# Mutating a nanobody against a UBP-type domain

An aspartate sits on a loop of the target, right beside a phenylalanine, placing a negative charge next to an oily ring. The target is a UBP-type domain-containing protein from Sporadotrichida, and the binder is a nanobody.

Target sequence: MGGFAAVYPKTDCPHCVPENIKPLAEMIASGKKVTDPCTQCQVGGEVWLCLTCAEVHCSRYVEGHMALHNASEGHPLVFSFADFSYWCYICDSYVIHATLNHHKEGAAECFYKQKFGAESDADAIIQKMRESKHEPKDE

Starting nanobody: EVQLVESGGGLVQAGGSLRLSCVASGITISFKSMAWYRQPPGNERDWVATIFPLLTLYADSVKGRFTVSRDNAKNTLYLQMNSLEPEDTATYYCWDDARDIWGQGTLVTVSS

Predicted complex (target, then binder):
Amino acid sequence: MGGFAAVYPKTDCPHCVPENIKPLAEMIASGKKVTDPCTQCQVGGEVWLCLTCAEVHCSRYVEGHMALHNASEGHPLVFSFADFSYWCYICDSYVIHATLNHHKEGAAECFYKQKFGAESDADAIIQKMRESKHEPKDE
Amino acid sequence: EVQLVESGGGLVQAGGSLRLSCVASGITISFKSMAWYRQPPGNERDWVATIFPLLTLYADSVKGRFTVSRDNAKNTLYLQMNSLEPEDTATYYCWDDARDIWGQGTLVTVSS
Repeated sequence: MGGFAAVYPKTDCPHCVPENIKPLAEMIASGKKVTDPCTQCQVGGEVWLCLTCAEVHCSRYVEGHMALHNASEGHPLVFSFADFSYWCYICDSYVIHATLNHHKEGAAECFYKQKFGAESDADAIIQKMRESKHEPKDE
Repeated sequence: EVQLVESGGGLVQAGGSLRLSCVASGITISFKSMAWYRQPPGNERDWVATIFPLLTLYADSVKGRFTVSRDNAKNTLYLQMNSLEPEDTATYYCWDDARDIWGQGTLVTVSS
């Protein structure tokens, strides 16, 4: 999908709306892991997480199953388990947007600790996410 | 309450190097997307670089000469600038995209 040139990240992507974005913290609390493989070919590592439906599919640099997912389901936004960037298939660009700021929920930190071998720290973050779901608080 | 404070600017000769710092308070910069911008005198702000937790993207005009890094223990974002050119003269700003918060900037002047 993307080219070889440096890409100016898009800050005004119109697809970064709540309807397209399931919170990463909810996915983590229900069992999603940074090590989850592509659901179609089982490859790990170079995979994206669909922000709309939580399916994991490999990047164009493997078999391109996330691009096929976008074509069939129309879900535009993905999060990379490889480098923690965000991509919009419709805008054909990396994106930065306030709706994608999952750091406050501990999601990016949890995935980072899973990826780099600090599983006990990741488990503590997951436990805090589950406890927050049982105490109905709004941010 | 959230503040970004840039420092490290100054006068430097062409070909020289300079390291800018952006110290954050009121937020933790770990695991965030952040960026550097610059505003040349009399011109619009230009994008310089964006850092995701594990990926950094650079404008073509600075690629290979500038490097972004962060020190999570100091809650600080860095911009290492090498092989500086007069065209790099600008006020440099760091930016928190989640809250659309800018620092006050630090001036870099590159003389020939």

Numbering runs sequentially along each chain, with no antibody scheme. The nanobody's CDR2 loop meets that aspartate, Asp83, while CDR1 rests on a target helix and CDR3 reaches target Thr11 and Ile96. All structures and outcomes here are a model's predictions, unverified by experiment. Each design mutates the parent sequence, meaning the best nanobody so far.

## Phe31 to Ile, Leu54 to Phe, Arg99 to Lys

Phe31 rests on target Ala108, Glu109 and Tyr112. Leu54 forms a backbone-to-backbone hydrogen bond with target Asp83 and touches Phe84, Tyr112, Lys115 and Phe116. Arg99 has no lasting contact. Does this design bind more tightly or more loosely?

Much more loosely, the model predicts, and it finds no reliable placement. Reshaping two hydrophobic contacts at once may spoil the fit.

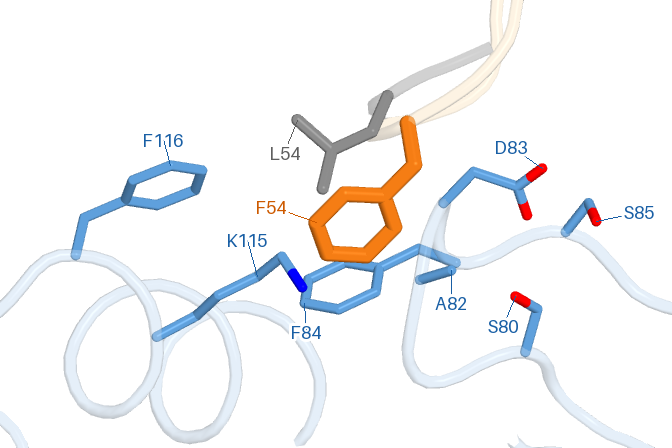
Leu54 to Phe near target Asp83, Phe84 and Phe116, with the old side chain gray, the new one orange and target residues blue. In every panel, a dashed line is a polar contact in that particular model; the text follows the consensus of the predictions, so the two can differ.

## Leu54 to Val, Leu57 to Phe

Leu54 sits against target Asp83 and Phe84, and Leu57 against target Pro9 and Tyr94. Do these mutations make a weaker binder?

Yes, predicted binding is weaker. The new contacts are uncertain, but the shorter valine may not reach everything leucine does.

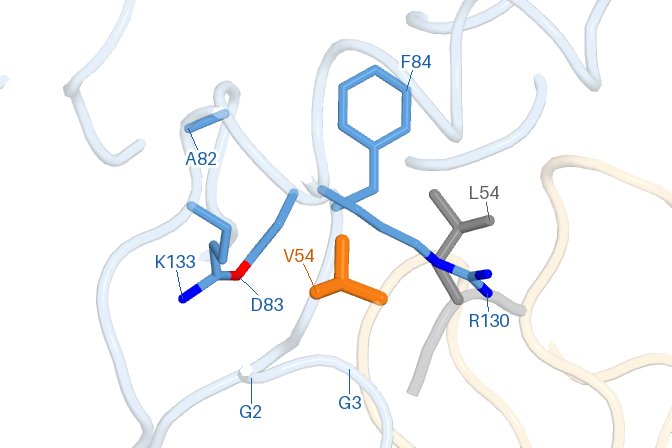
Leu54 to Val beside target Asp83, Phe84 and Arg130.

## Thr28 to Glu, Leu57 to Phe

Thr28 has no regular partner, while Leu57 covers target Pro9 and Tyr94. Is it true that this pair raises affinity?

False; computed affinity drops sharply. With no dependable structure, contacts cannot explain the loss.

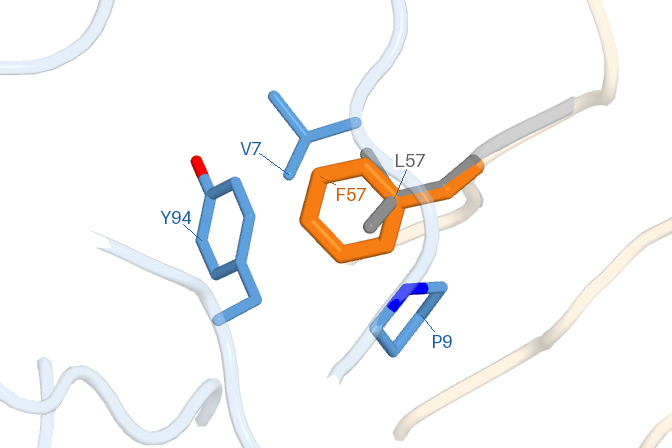
Leu57 to Phe beside target Val7, Pro9 and Tyr94.

## Pro53 to Asn, Leu55 to His

Pro53 touches target Phe84, and Leu55 lies against target Asp83 and Tyr94. Is this design an improvement or a regression?

A large predicted regression, with no clear binding mode. Polar replacements may suit these aromatic neighbors poorly, and removing proline may loosen CDR2.

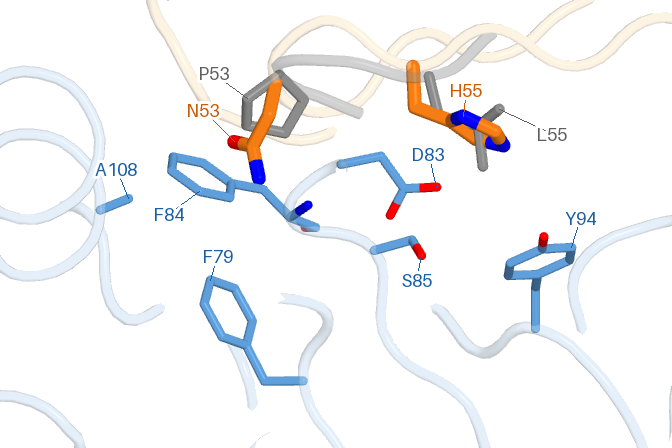
Pro53 to Asn and Leu55 to His near target Asp83, Phe84 and Tyr94.

## Lys32 to Phe, Leu54 to Ile

Lys32 only grazes target Asn101, while Leu54 bonds to the backbone of target Asp83. Would these mutations compromise the nanobody's hold?

Yes, severely in the model, which cannot settle on a placement. Isoleucine branches closer to the backbone than leucine and might crowd that bond, though the new ring at 32 could also be responsible.

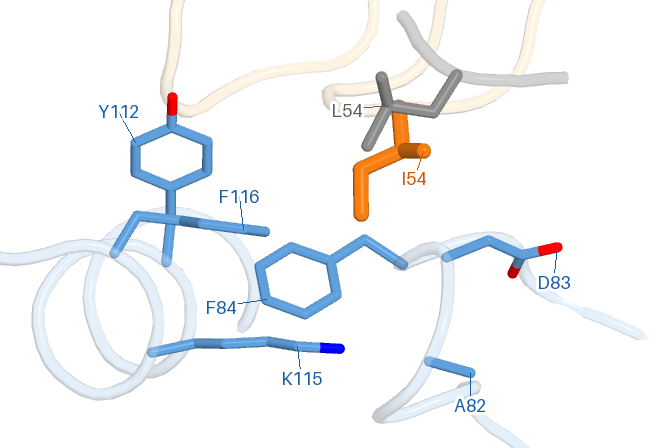
Leu54 to Ile among target Asp83, Phe84 and Tyr112.

## Phe31 to Arg, Leu54 to Ile

Phe31 and Leu54 both touch target Tyr112, and Phe31 also meets target Glu109. Could this pair boost binding?

No, it is expected to reduce binding, and the complex is uncertain. Arginine could pair with the glutamate, but perhaps at the cost of aromatic packing.

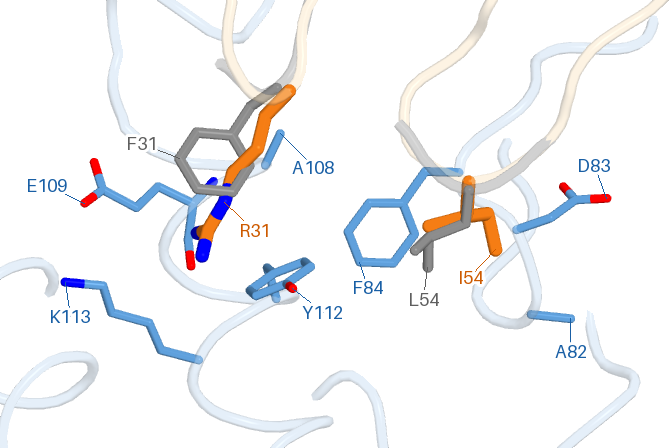
Phe31 to Arg and Leu54 to Ile near target Asp83, Glu109 and Tyr112.

## Asp97 to Pro, Arg99 to Leu

In CDR3, Asp97 lies against target Ile96, and Arg99 has no steady partner. Is binding tighter or looser with both charges removed?

Tighter, by prediction, and both mutations enter the parent sequence. Pro97 keeps the Ile96 contact, while Leu99 makes no consistent one. A nonpolar ring plausibly suits isoleucine better than a carboxylate does and may stiffen the loop, though either mutation could supply the gain.

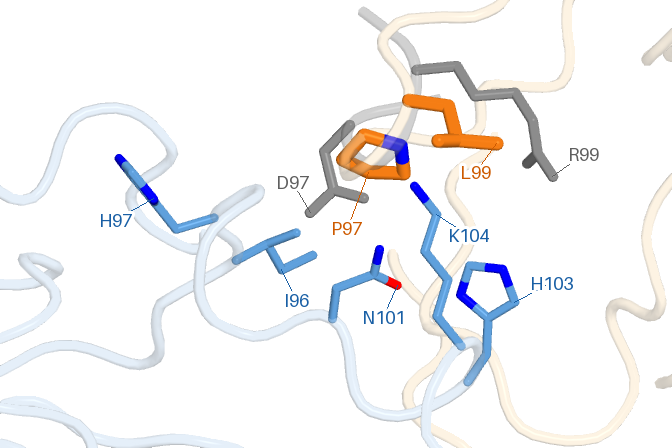
Asp97 to Pro and Arg99 to Leu near target Ile96 and His103.

## Leu54 to Ile, Leu57 to Arg

Leu54 now touches target Asp83, Phe84, Lys115 and Phe116, and Leu57 touches target Tyr94. Does this design weaken binding?

Yes, predicted binding is far weaker, with no trustworthy structure. A charge at a hydrophobic contact may be costly, as may the altered branching at 54.

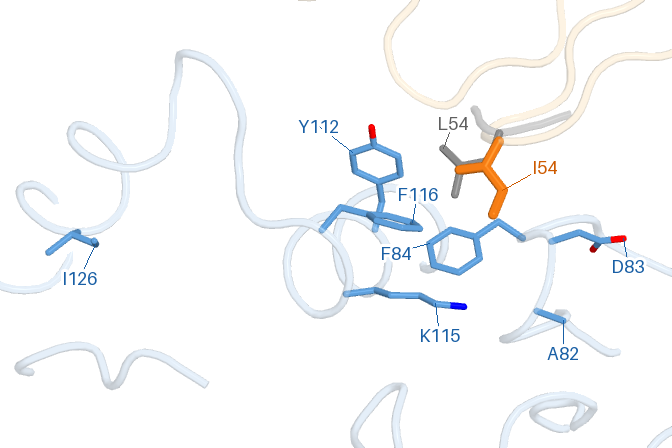
Leu54 to Ile beside target Asp83, Phe84 and Phe116.

## Leu54 to Ile, Leu55 to Pro

Both leucines contact target Asp83, and Leu55 also reaches target Tyr94. Is it true that replacing them increases affinity?

False; modelled affinity falls steeply, and the placement is unresolved. Proline restricts the backbone and might distort the neighboring hydrogen bond to Asp83.

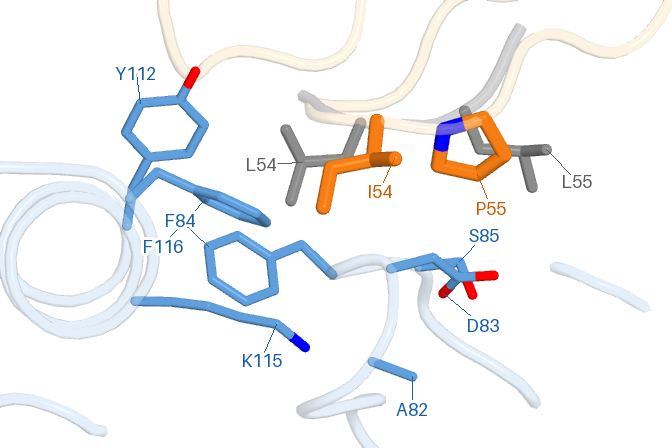
Leu54 to Ile and Leu55 to Pro near target Asp83, Phe84 and Ser85.

## Thr28 to Glu, Lys32 to Gln

Thr28 makes no stable contact, whereas Lys32 now leans on target His103 and hydrogen-bonds to it. Is this a step forward or back?

A step forward in predicted binding, so both mutations are kept. The nanobody shifts, Gln32 only brushes target His102 and His103, and Glu28 has no fixed partner. These contacts do not explain the gain.

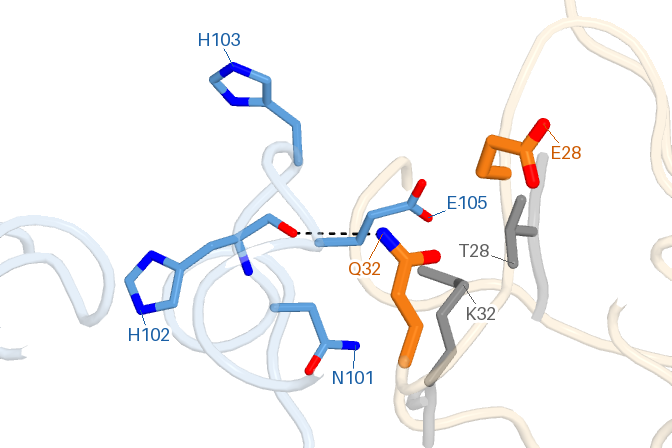
Thr28 to Glu and Lys32 to Gln near target His102 and His103.

## Ile27 to Tyr, Gln32 to Ala

Ile27 does not consistently reach the target, and Gln32 skims its His102 and His103. Would these mutations loosen the hold?

Unlikely; the modelled hold tightens, and this becomes the parent sequence. Tyr27 and Ala32 both settle against target His103, which gains a hydrogen bond from binder Asp96. Binder Pro97 also reaches target Thr11. A small residue at 32 may let the histidine nestle closer while tyrosine covers it.

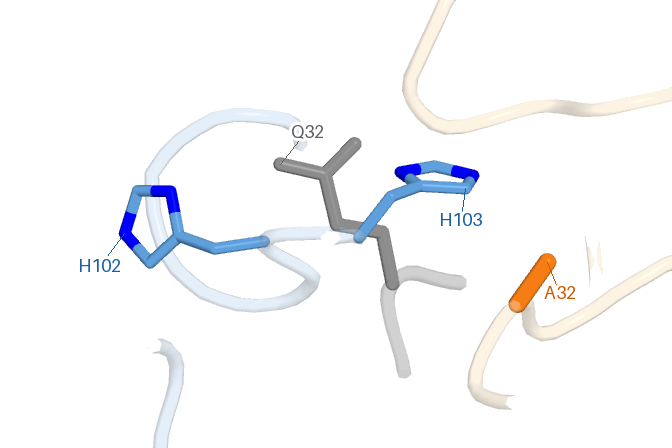
Gln32 to Ala beside target His102 and His103.

## Glu28 to Ser, Phe31 to Arg, Leu57 to Phe

Glu28 grazes target His103, Phe31 lies on the target helix, and Leu57 meets target Tyr94. Could this trio strengthen binding?

No, predicted binding declines greatly. Arg31 forms a salt bridge with target Glu109, and Phe57 adds target Pro9 and Pro136. However, the contact with target Ala108 disappears, Ser28 has no steady partner, and binder Asp96 loses its bond to His103. These losses may outweigh the salt bridge.

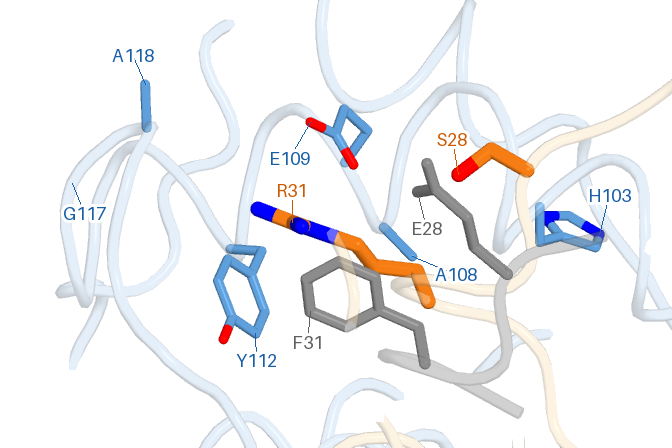
Glu28 to Ser and Phe31 to Arg near target His103, Glu109 and Tyr112.

## Leu54 to Val, Leu57 to Phe in the current parent sequence

Leu54 bonds to target Asp83 and touches Phe84, Phe116 and Met129, while Leu57 rests on target Tyr94. In this setting, does the pair bind more tightly or more loosely?

Far more loosely, according to the model. Val54 still touches Asp83 and Met129 but loses the backbone bond and both aromatic partners. Phe57 adds target Pro9, apparently too little to compensate.

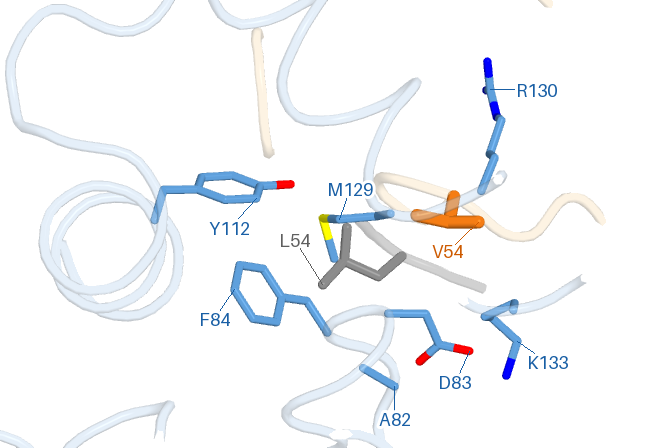
Leu54 to Val beside target Asp83, Phe84 and Met129.

## Phe52 to Leu, Leu54 to Val, Leu57 to Phe

Phe52 spans target Pro9, Ser85, Tyr94 and Ile96, and the two leucines have the contacts just described. Does mutating all three make a weaker binder?

It is predicted to be stronger, in fact, and all three are carried forward. Leu52 keeps its predecessor's partners except Ser85. Val54 touches target Asp83, Met129 and Arg130, with a backbone hydrogen bond to the arginine. Phe57 spreads over target Tyr8, Pro9, Tyr94 and Pro136.

Only Phe52 to Leu separates this design from the previous one, so it makes the difference in this combination. The smaller side chain may give Phe57 room and let CDR2 settle toward Arg130.

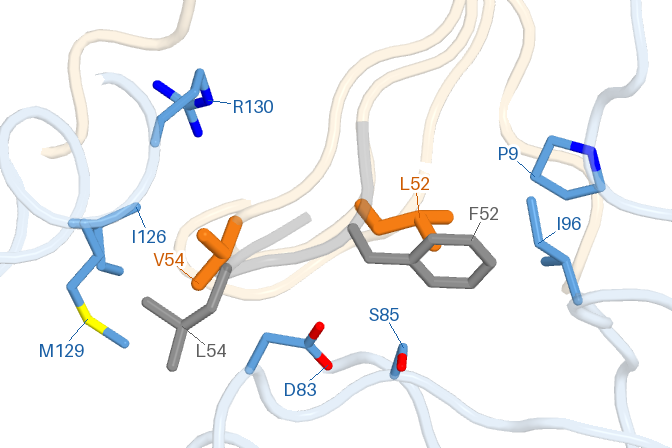
Phe52 to Leu and Leu54 to Val near target Pro9, Asp83, Ile96 and Arg130.

## Thr50 to Val, Pro53 to Tyr, Val54 to Arg

Thr50 touches target Pro9, Pro53 touches target Phe84, and both Pro53 and Val54 make backbone hydrogen bonds to target Arg130. Is it true that these mutations raise affinity?

False; predicted affinity plunges, and no convincing complex emerges. Two bulky residues may overfill the space, and Arg54 could repel Arg130.

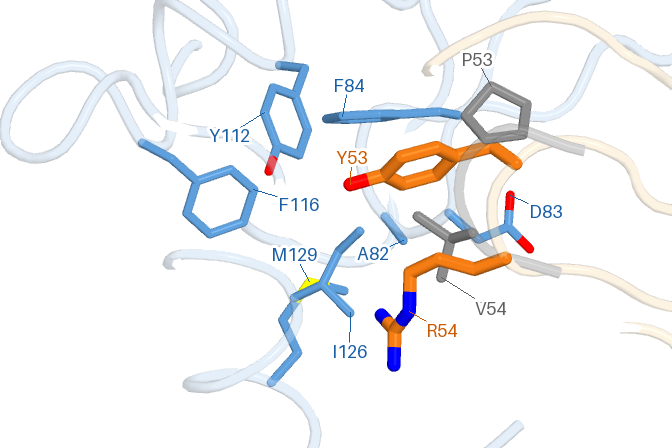
Pro53 to Tyr and Val54 to Arg near target Asp83, Phe84 and Met129.

## Phe57 to Tyr, Asp96 to Glu

Phe57 sits among target Tyr8, Pro9, Tyr94 and Pro136, and Asp96 bonds to target His103. Are these conservative mutations an improvement or a regression?

A major regression in computed binding, leaving the geometry unclear. The added hydroxyl may lack room or a partner, or the longer acid may miss the histidine.

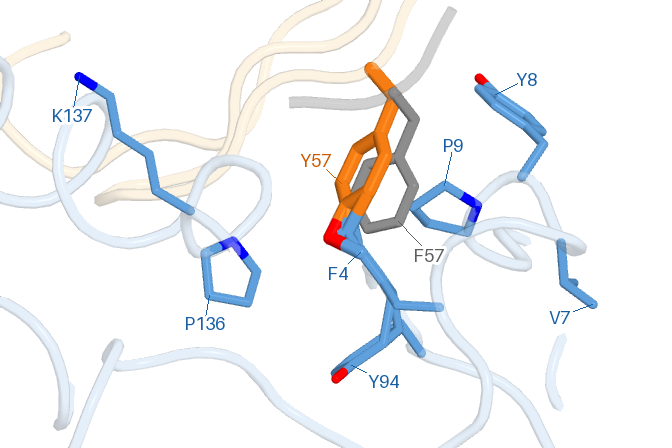
Phe57 to Tyr among target Tyr8, Pro9, Tyr94 and Pro136.

## Ile51 to Glu, Val54 to Glu, Phe57 to Tyr

Ile51 just reaches target Arg130, Val54 meets target Asp83, Met129 and Arg130, and Phe57 covers the target's tyrosines and prolines. Would this design compromise the hold?

Yes, the predicted hold is much poorer, with no reliable placement. Burying acids, one beside Asp83, may cost more than any attraction to Arg130 returns. Tyr57 could also contribute.

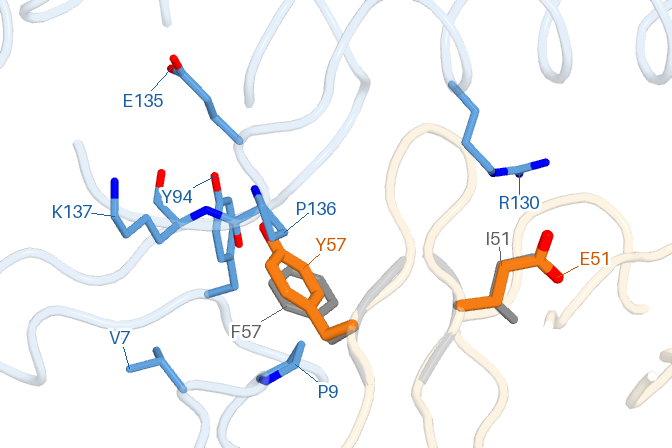
Ile51 to Glu and Phe57 to Tyr near target Pro9, Tyr94 and Arg130.

## Phe31 to Trp, Thr56 to Asn, Pro97 to Ala

Phe31 contacts target Ala108, Glu109, Tyr112 and Ile126. Thr56 leans on target Arg130, and Pro97 on target Thr11 and Ile96. Could these mutations boost binding?

No, binding is expected to fall, and the parent sequence stands. Trp31 keeps the same partners, but Asn56 only brushes target Arg130 and Pro136, and Ala97 loses Thr11. Binder Leu52 and Pro53 also lose target Ile96 and Phe84, respectively. Looser packing in these loops may outweigh the contacts gained elsewhere.

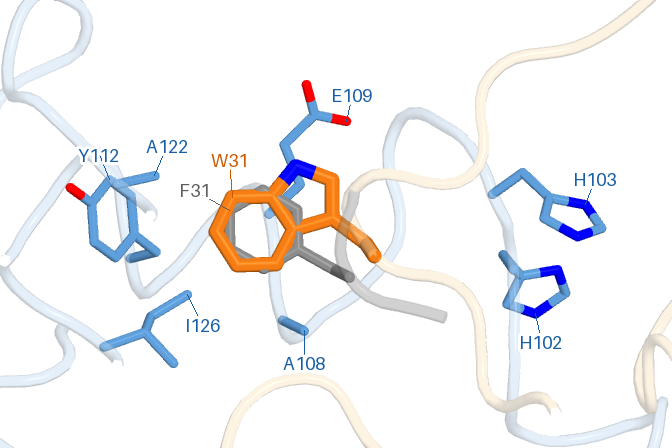
Phe31 to Trp beside target Ala108, Glu109, Tyr112 and Ile126.

## What does this target want from a binder?

The best design, predicted to bind far better than the start, carries Ile27 to Tyr, Thr28 to Glu, Lys32 to Ala, Phe52 to Leu, Leu54 to Val, Leu57 to Phe, Asp97 to Pro and Arg99 to Leu.

Final nanobody: EVQLVESGGGLVQAGGSLRLSCVASGYEISFASMAWYRQPPGNERDWVATILPVLTFYADSVKGRFTVSRDNAKNTLYLQMNSLEPEDTATYYCWDPALDIWGQGTLVTVSS

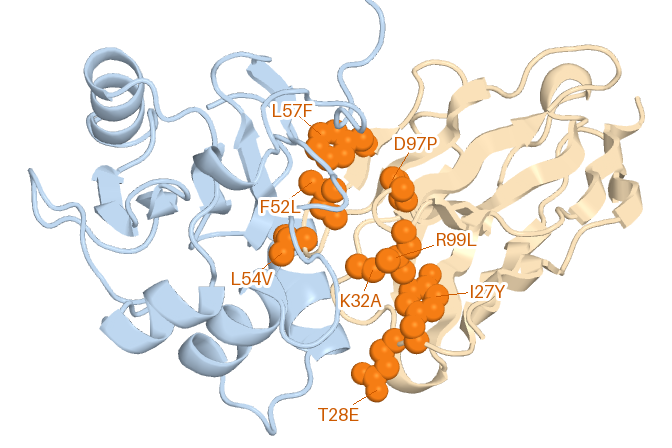
The final complex, with the target pale blue, the nanobody pale orange and side chains that differ from the start as orange spheres.

The predictions favor a largely hydrophobic CDR2 whose residues fit together. Leu52 and Phe57 share target Pro9 and Tyr94, and Leu55 bridges target Asp83 and Tyr94. Compact Pro53 and Val54 meet target Phe84 and Asp83 while making backbone hydrogen bonds to target Arg130. Val54 and Phe57 are favored only alongside Leu52.

Elsewhere, the model favors phenylalanine at 31 against the target helix and proline at 97 against target Thr11 and Ile96. Around target His102 and His103, it favors aromatic Tyr27, small Ala32, hydrogen-bonding Asp96 and nonpolar Leu99. Glu28 forms a salt bridge with target Lys104 in the final complex.

The predictions discourage charges at 54 or 57, isoleucine at 54, arginine at 31, tyrosine at 57, and replacing Pro53 or Leu55. Each appears only together with other mutations, so these are cautions drawn from combinations.